A cavity lined with aromatic and aliphatic side chains poses a double problem: a binder must fit its greasy interior while satisfying the charged and polar groups around the rim. The target here, an FKBP-type peptidyl-prolyl cis-trans isomerase from Comamonas, presented such a site to a nanobody of 118 residues.

Target sequence: MQWASVRAFLWALPSLFLALSGTAAAEVHSNGLIFESLVQGTGPSPTASDVIKVHYRGYFPDSGKEFDSSYARNRPIEFPLGSVIACWQEGTQRMRVGGKARFTCPPSLAYGTRGSGRVIPPNATLSFDVELLGIQGR

Starting nanobody: QVQLQESGGGLVQPGGSLRLSCAASGSTLSNNDVGWYRQVPGKERELVATIFVFPGTFFADSARGRFTISRGNAKNTVYLQMNNLKPEDTAVYYCWSQNVYDDDPDTWGQGTQVTVSS

Computed backbone of the complex, before any changes:
Amino acid sequence: MQWASVRAFLWALPSLFLALSGTAAAEVHSNGLIFESLVQGTGPSPTASDVIKVHYRGYFPDSGKEFDSSYARNRPIEFPLGSVIACWQEGTQRMRVGGKARFTCPPSLAYGTRGSGRVIPPNATLSFDVELLGIQGR
Amino acid sequence: QVQLQESGGGLVQPGGSLRLSCAASGSTLSNNDVGWYRQVPGKERELVATIFVFPGTFFADSARGRFTISRGNAKNTVYLQMNNLKPEDTAVYYCWSQNVYDDDPDTWGQGTQVTVSS
Repeated sequence: MQWASVRAFLWALPSLFLALSGTAAAEVHSNGLIFESLVQGTGPSPTASDVIKVHYRGYFPDSGKEFDSSYARNRPIEFPLGSVIACWQEGTQRMRVGGKARFTCPPSLAYGTRGSGRVIPPNATLSFDVELLGIQGR
Repeated sequence: QVQLQESGGGLVQPGGSLRLSCAASGSTLSNNDVGWYRQVPGKERELVATIFVFPGTFFADSARGRFTISRGNAKNTVYLQMNNLKPEDTAVYYCWSQNVYDDDPDTWGQGTQVTVSS
């Protein structure tokens, strides 16, 4: 009764088939933003006028080299959403509180052909893993 | 045309702390990435820390864990808090800024001396 009894629960195999692989495809937007939800949040979404609180990690996707992390400092950041680069404005408004997402920011949504000082080179694509912890006053 | 003025340098013993200030005049720093560089005589300026408009920060390995960088409430000020200072932190510290949204040249302050000695 080895394999035959297992076949009586072929429903379990279809359930295993439905396990969607857990790798949801990233959303590629027309402006070049690549957005990937890593953990779906259940709270509210920010608007452009909100002050939000996040943990984040920033890195260069080609090399994987990290250029910043709030986790490394063990301190989330709070900021007004209208005062940040376009990639972050759009990416965080696609999230819900309690969620985690990855933004891959083309240069046009980040620092363009100029870059920033000696940290962000010209024409850099940047990736961020962002955990949305809260929205001030909501 | 932002003009930058550093302050807060001085003489401190090893293990001590200093807080450097970078104050802007002529404009705010709200749209600017702002950084601290330092220079020892005979060497090139080296990056210490940057605070970005994407609201993150960067620290050189020599500063990570000991220094923090923040924006002041008055939108025209950036601070570098330096803790657990070592003799090798002795340098002239320069504030640097770059507007994220325009093509104006980078701006540098005149520098402030930090000396760490027993």

All complexes were computed models, and all binding outcomes were predictions rather than measurements. Residues were numbered sequentially along each chain, not by an antibody scheme.

The first candidate carried D103F in CDR3, where the aspartate only grazed target R114. Its predicted binding paralleled that of the starting design, and the change was not kept. The phenylalanine made equally slight contact with the arginine, which suggested that neither a charge nor a ring mattered much there.

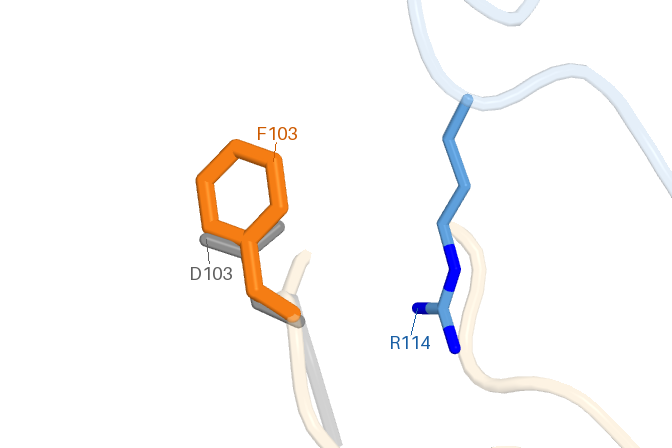
D103F beside target R114, with the old side chain in gray, the new one in orange and target residues in blue. Only one of the repeated predictions is pictured each time, with dashes for its possible hydrogen bonds; some don't hold up in repeat predictions, and the text doesn't count them.

F54I replaced a CDR2 ring that lay against target F67, I85, Y111 and F128. In predicted binding, it left the nanobody on par with the start, so F54 stayed. Isoleucine lost target F67 but held the other three, while the backbone of binder P55 gained a hydrogen bond to target Y56. A smaller hydrophobic group apparently sufficed.

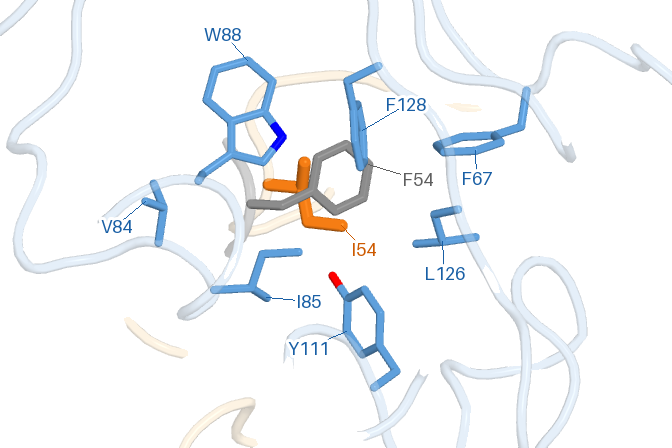
F54I among target F67, I85, Y111, F128 and their neighbors.

The next candidate combined D33S, F52Y and Y101E. Binder D33, in CDR1, had hydrogen-bonded to target Y111 and S116; F52, in CDR2, had rested on target V119 and I120; and Y101, in CDR3, had brushed target V84 and I85. Put simply, this binder was predicted to stick far less tightly, and it was dropped. It could not be placed reliably on the target. Shortening the aspartate may have broken its hydrogen bonds, but no single change could be blamed.

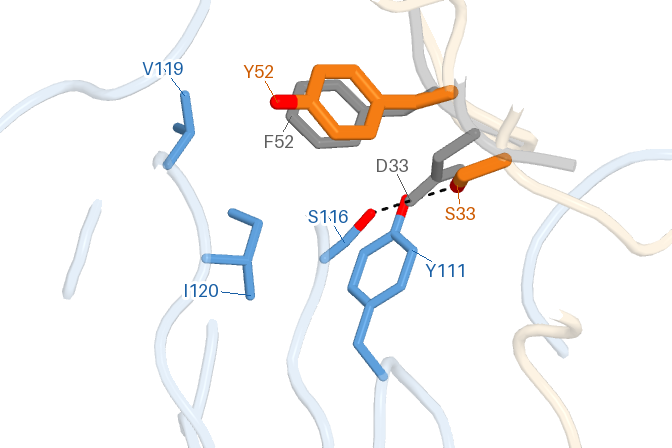
F52Y and D33S with target Y111, S116, V119 and I120.

G56W put a large side chain on a CDR2 glycine that scarcely reached target Y56 and D68. This variant was predicted to bind more tightly than the start and became the best design so far. The indole settled against target Y56, I85, W88 and F128. Burying it in this largely aromatic cavity probably outweighed a lost contact between binder V100 and target Y111.

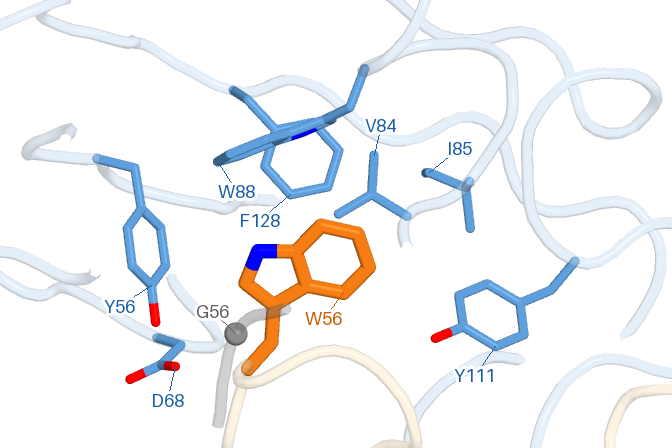
G56W with target Y56, D68, I85, W88, F128 and nearby residues.

With the tryptophan in place, binder F54 lay against target S83, V84 and I85, and F54V shortened it. The variant's modelled binding matched that of the best design so far, which stood unchanged. Valine retained only target V84, suggesting that position 54 contributed little while binder W56 occupied the cavity.

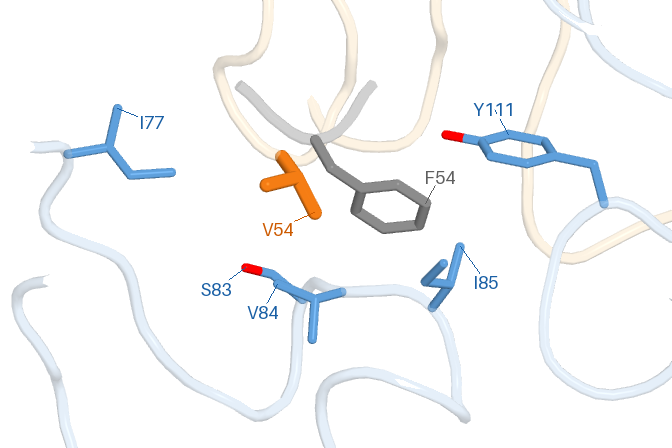
F54V near target I77, S83, V84, I85 and Y111.

W96H, Q98W and D102Y came together in CDR3. Binder W96 had covered target S116 and G117, Q98 had touched target R114 and hydrogen-bonded to the target G115 backbone, and the D102 backbone had hydrogen-bonded to target R114. For binding the target, the combination was predicted to be far inferior to the best design so far and was discarded. No dependable binding geometry emerged. The fit to this target loop was plausibly disrupted, although the three effects could not be separated.

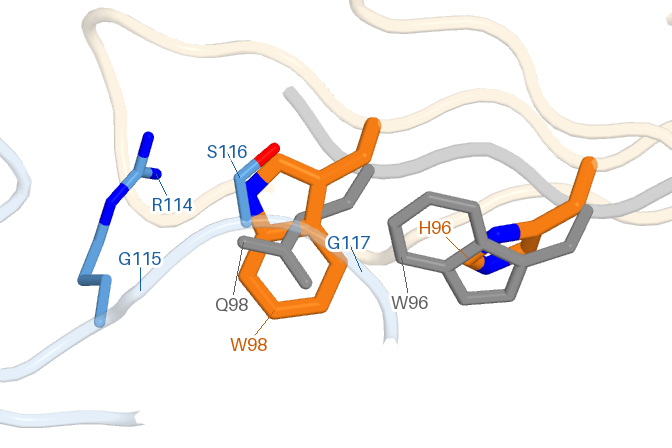
Q98W and W96H along target R114, G115, S116 and G117.

F52W enlarged a binder ring that now contacted target Y111, V119 and I120. The change was predicted to make the binder hold on far less tightly, so F52 remained. Tryptophan kept all three contacts and added a hydrogen bond to target S116, so the contacts did not explain the loss. One possibility was strain from fitting two indoles, at 52 and 56, into the same binder loop.

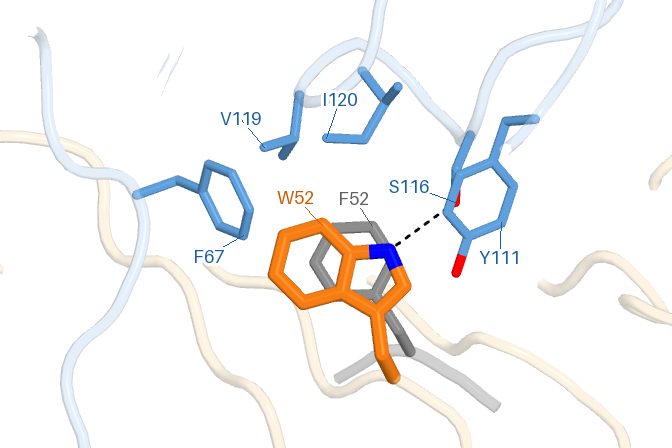
F52W with target F67, Y111, S116, V119 and I120.

V100Y altered a CDR3 valine that no longer had a steady partner on the target. The variant was computed to bind more tightly than the best design so far and replaced it. Tyrosine lay against target Y111 and hydrogen-bonded to the backbone of target A110. Its length and hydroxyl presumably let it bridge a gap that valine could not.

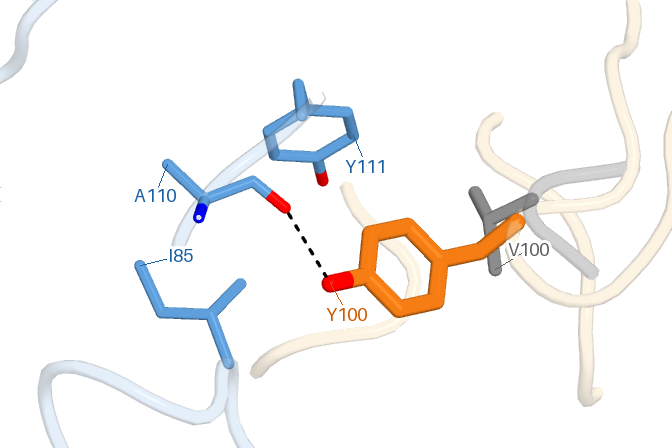
V100Y beside target I85, A110 and Y111.

Another candidate joined F54L, W96L and D103G. Binder F54 had touched target S83, V84, I85 and Y111, W96 had lain over target S116 and G117, and D103 had skimmed target R114. In predicted binding it fell far short of the best design so far and was set aside. Its position on the target was uncertain. Since 54 and 103 had tolerated other changes, suspicion fell on removing the broad ring at 96, though glycine might also have loosened CDR3.

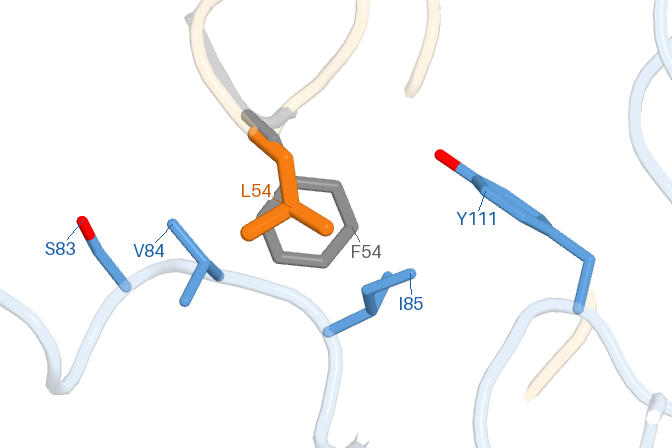
F54L laid onto the earlier design's pose, with target S83, V84, I85 and Y111.

F54M and T57M introduced two methionines into CDR2. Binder F54 still had those four partners, and the T57 backbone hydrogen-bonded to target D68. In terms of predicted binding, the pair was superior to the best design so far, and both were carried forward. M54 touched target V84 and I85, while M57 preserved the backbone bond. Flexible side chains may have eased the fit around binder W56, but the contacts gave no clear reason, and neither change was tested alone.

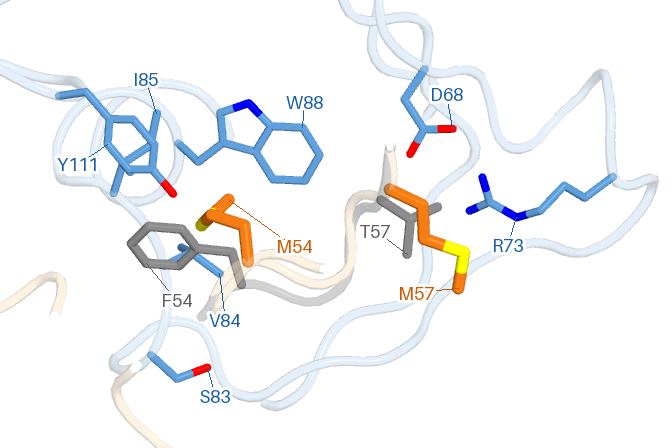
F54M and T57M with target D68, R73, V84, I85 and surrounding residues.

N32Y was then paired with F52W. Binder N32, in CDR1, had no lasting target contact, while F52 sat on target V119 and I120. Together the changes were expected to weaken the binder's grip, and they were not adopted. Y32 found no partner either. W52 added contact with target Y111 and a hydrogen bond to target S116, and binder D106 gained a salt bridge with target R114. However, binder D33 lost its hydrogen bond and packing with target Y111, and binder L47 parted from target R118. These losses may have outweighed the gains.

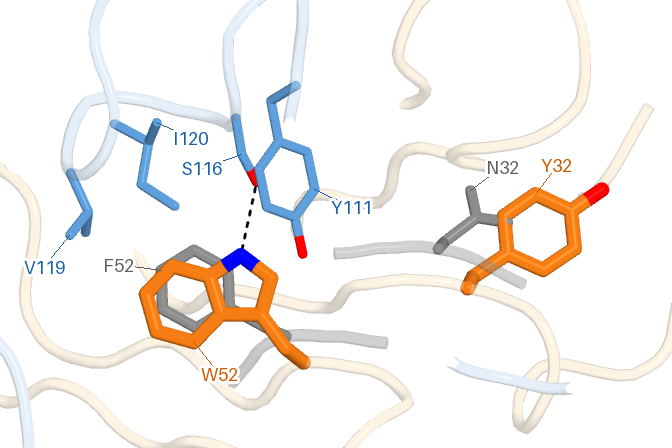
F52W and N32Y with target Y111, S116, V119 and I120.

F52W was next made alone, again replacing the ring on target V119 and I120. This variant was predicted to bind less tightly than the best design so far and was not kept. The same contacts appeared and disappeared as with the pair, implicating the tryptophan rather than N32Y.

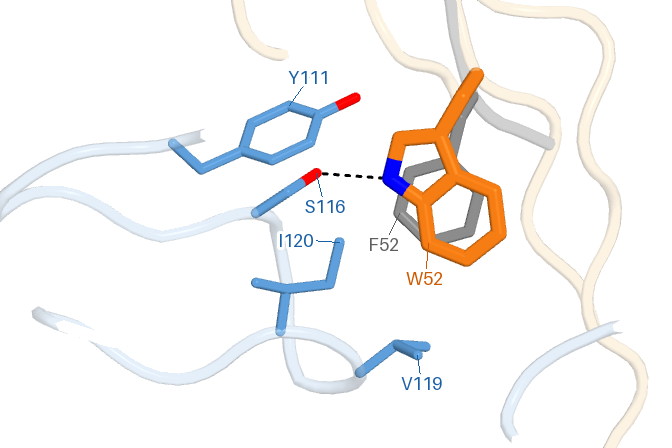
F52W beside target Y111, S116, V119 and I120.

Y100R replaced the binder tyrosine that touched target I85 and Y111 and bonded to the target A110 backbone. Its predicted binding underperformed that of the best design so far, so tyrosine stayed. Arginine still met target Y111, but gave up the other two partners and bonded to the target G115 backbone. Binder D33 again lost target Y111, while binder D106 gained its salt bridge. A rigid phenol seemed to suit this edge better than a flexible cation.

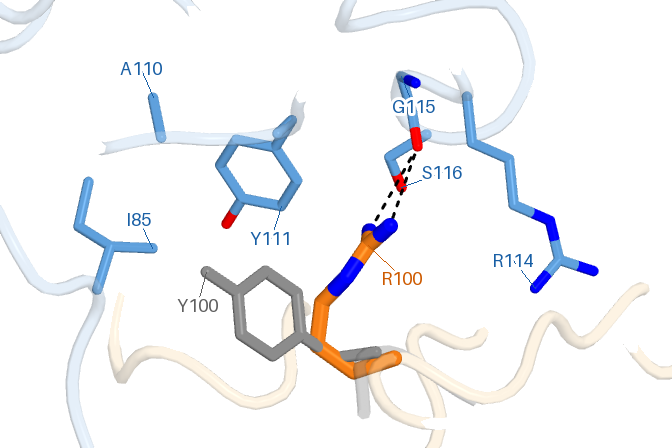
Y100R with target I85, A110, Y111, R114, G115 and S116.

D104T changed a CDR3 residue whose backbone hydrogen-bonded to target R114. It left predicted binding level with the best design so far and was not retained. Threonine made the same bond, as was reasonable for an interaction supplied by the main chain.

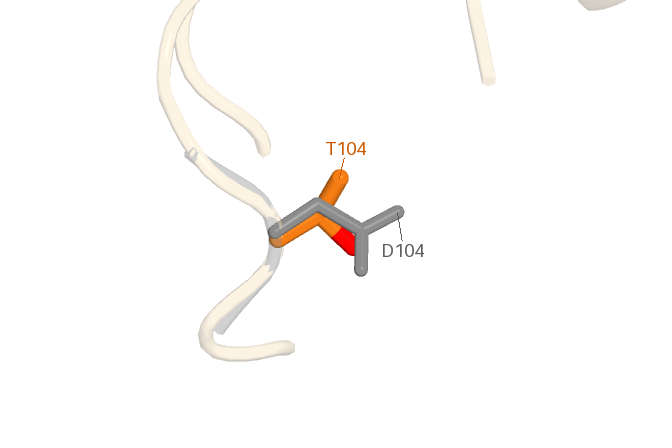
D104T, with no target residue close enough to be drawn.

N32Y, F52W and W56G were then combined. Binder N32 had no steady partner, F52 rested on target V119 and I120, and W56 was surrounded by target Y56, F67, I85, W88, Y111, L126 and F128. In short, this binder was predicted to stick more tightly than the best design so far, and all three changes were kept. G56 made only glancing contact, and Y32 made none that lasted. W52 kept the phenylalanine's partners, added target F67 and D68, and hydrogen-bonded to target S116. Binder M54 gained target F67 and a backbone-to-backbone hydrogen bond with target I85, ceding target V84 to binder V53, while the framework lost some contact with target R118.

Only W56G separated this candidate from the earlier N32Y and F52W pair, so restoring glycine reversed the outcome in that background. The likely explanation was that the two tryptophans interfered with each other, and removing one let CDR2 settle.

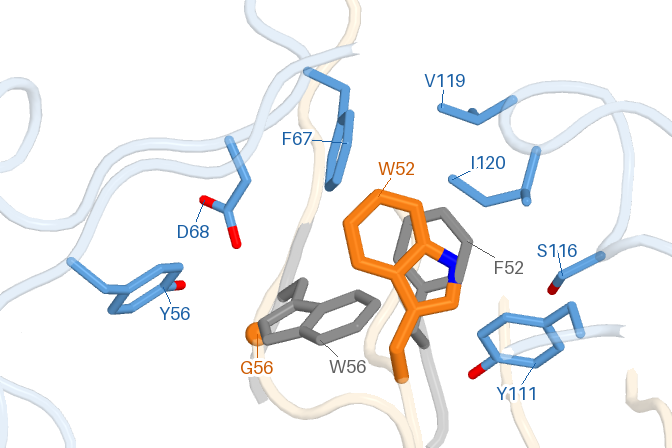
W56G and F52W with target Y56, F67, D68, Y111, S116, V119 and I120.

That candidate was the best overall. It carried N32Y, F52W, F54M, T57M and V100Y, had a confidently modelled interface, and was predicted to bind far better than the start.

Final nanobody: QVQLQESGGGLVQPGGSLRLSCAASGSTLSNYDVGWYRQVPGKERELVATIWVMPGMFFADSARGRFTISRGNAKNTVYLQMNNLKPEDTAVYYCWSQNYYDDDPDTWGQGTQVTVSS

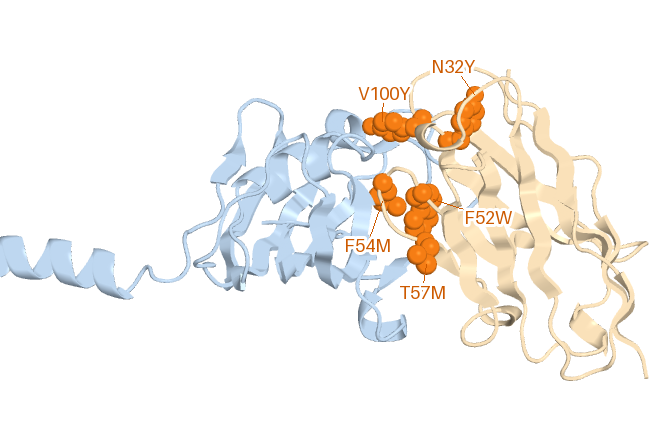
The whole final complex, with the target in pale blue, the binder in pale orange and side chains that differ from the start as orange spheres.

The predictions favored a hydrophobic CDR2 in the cavity, with binder M54 against target F67, I85, Y111, I120 and F128, and P55 against target I77, F79, V84 and W88. Position 54 accepted several nonpolar side chains, and the best arrangement paired tryptophan at 52 with glycine at 56. At the rim, the favored design kept binder D33 bonded to target Y111 and S116, with a tyrosine at 100 reaching the target A110 backbone. Binder W96, Q98 and D106 held the target loop from R114 to G117, helped by CDR3 backbone bonds, whereas the side chains tried at 32, 103 and 104 seemed to matter little. The predictions argued against tryptophans at both 52 and 56, arginine at 100, and the combinations that replaced binder D33 or W96.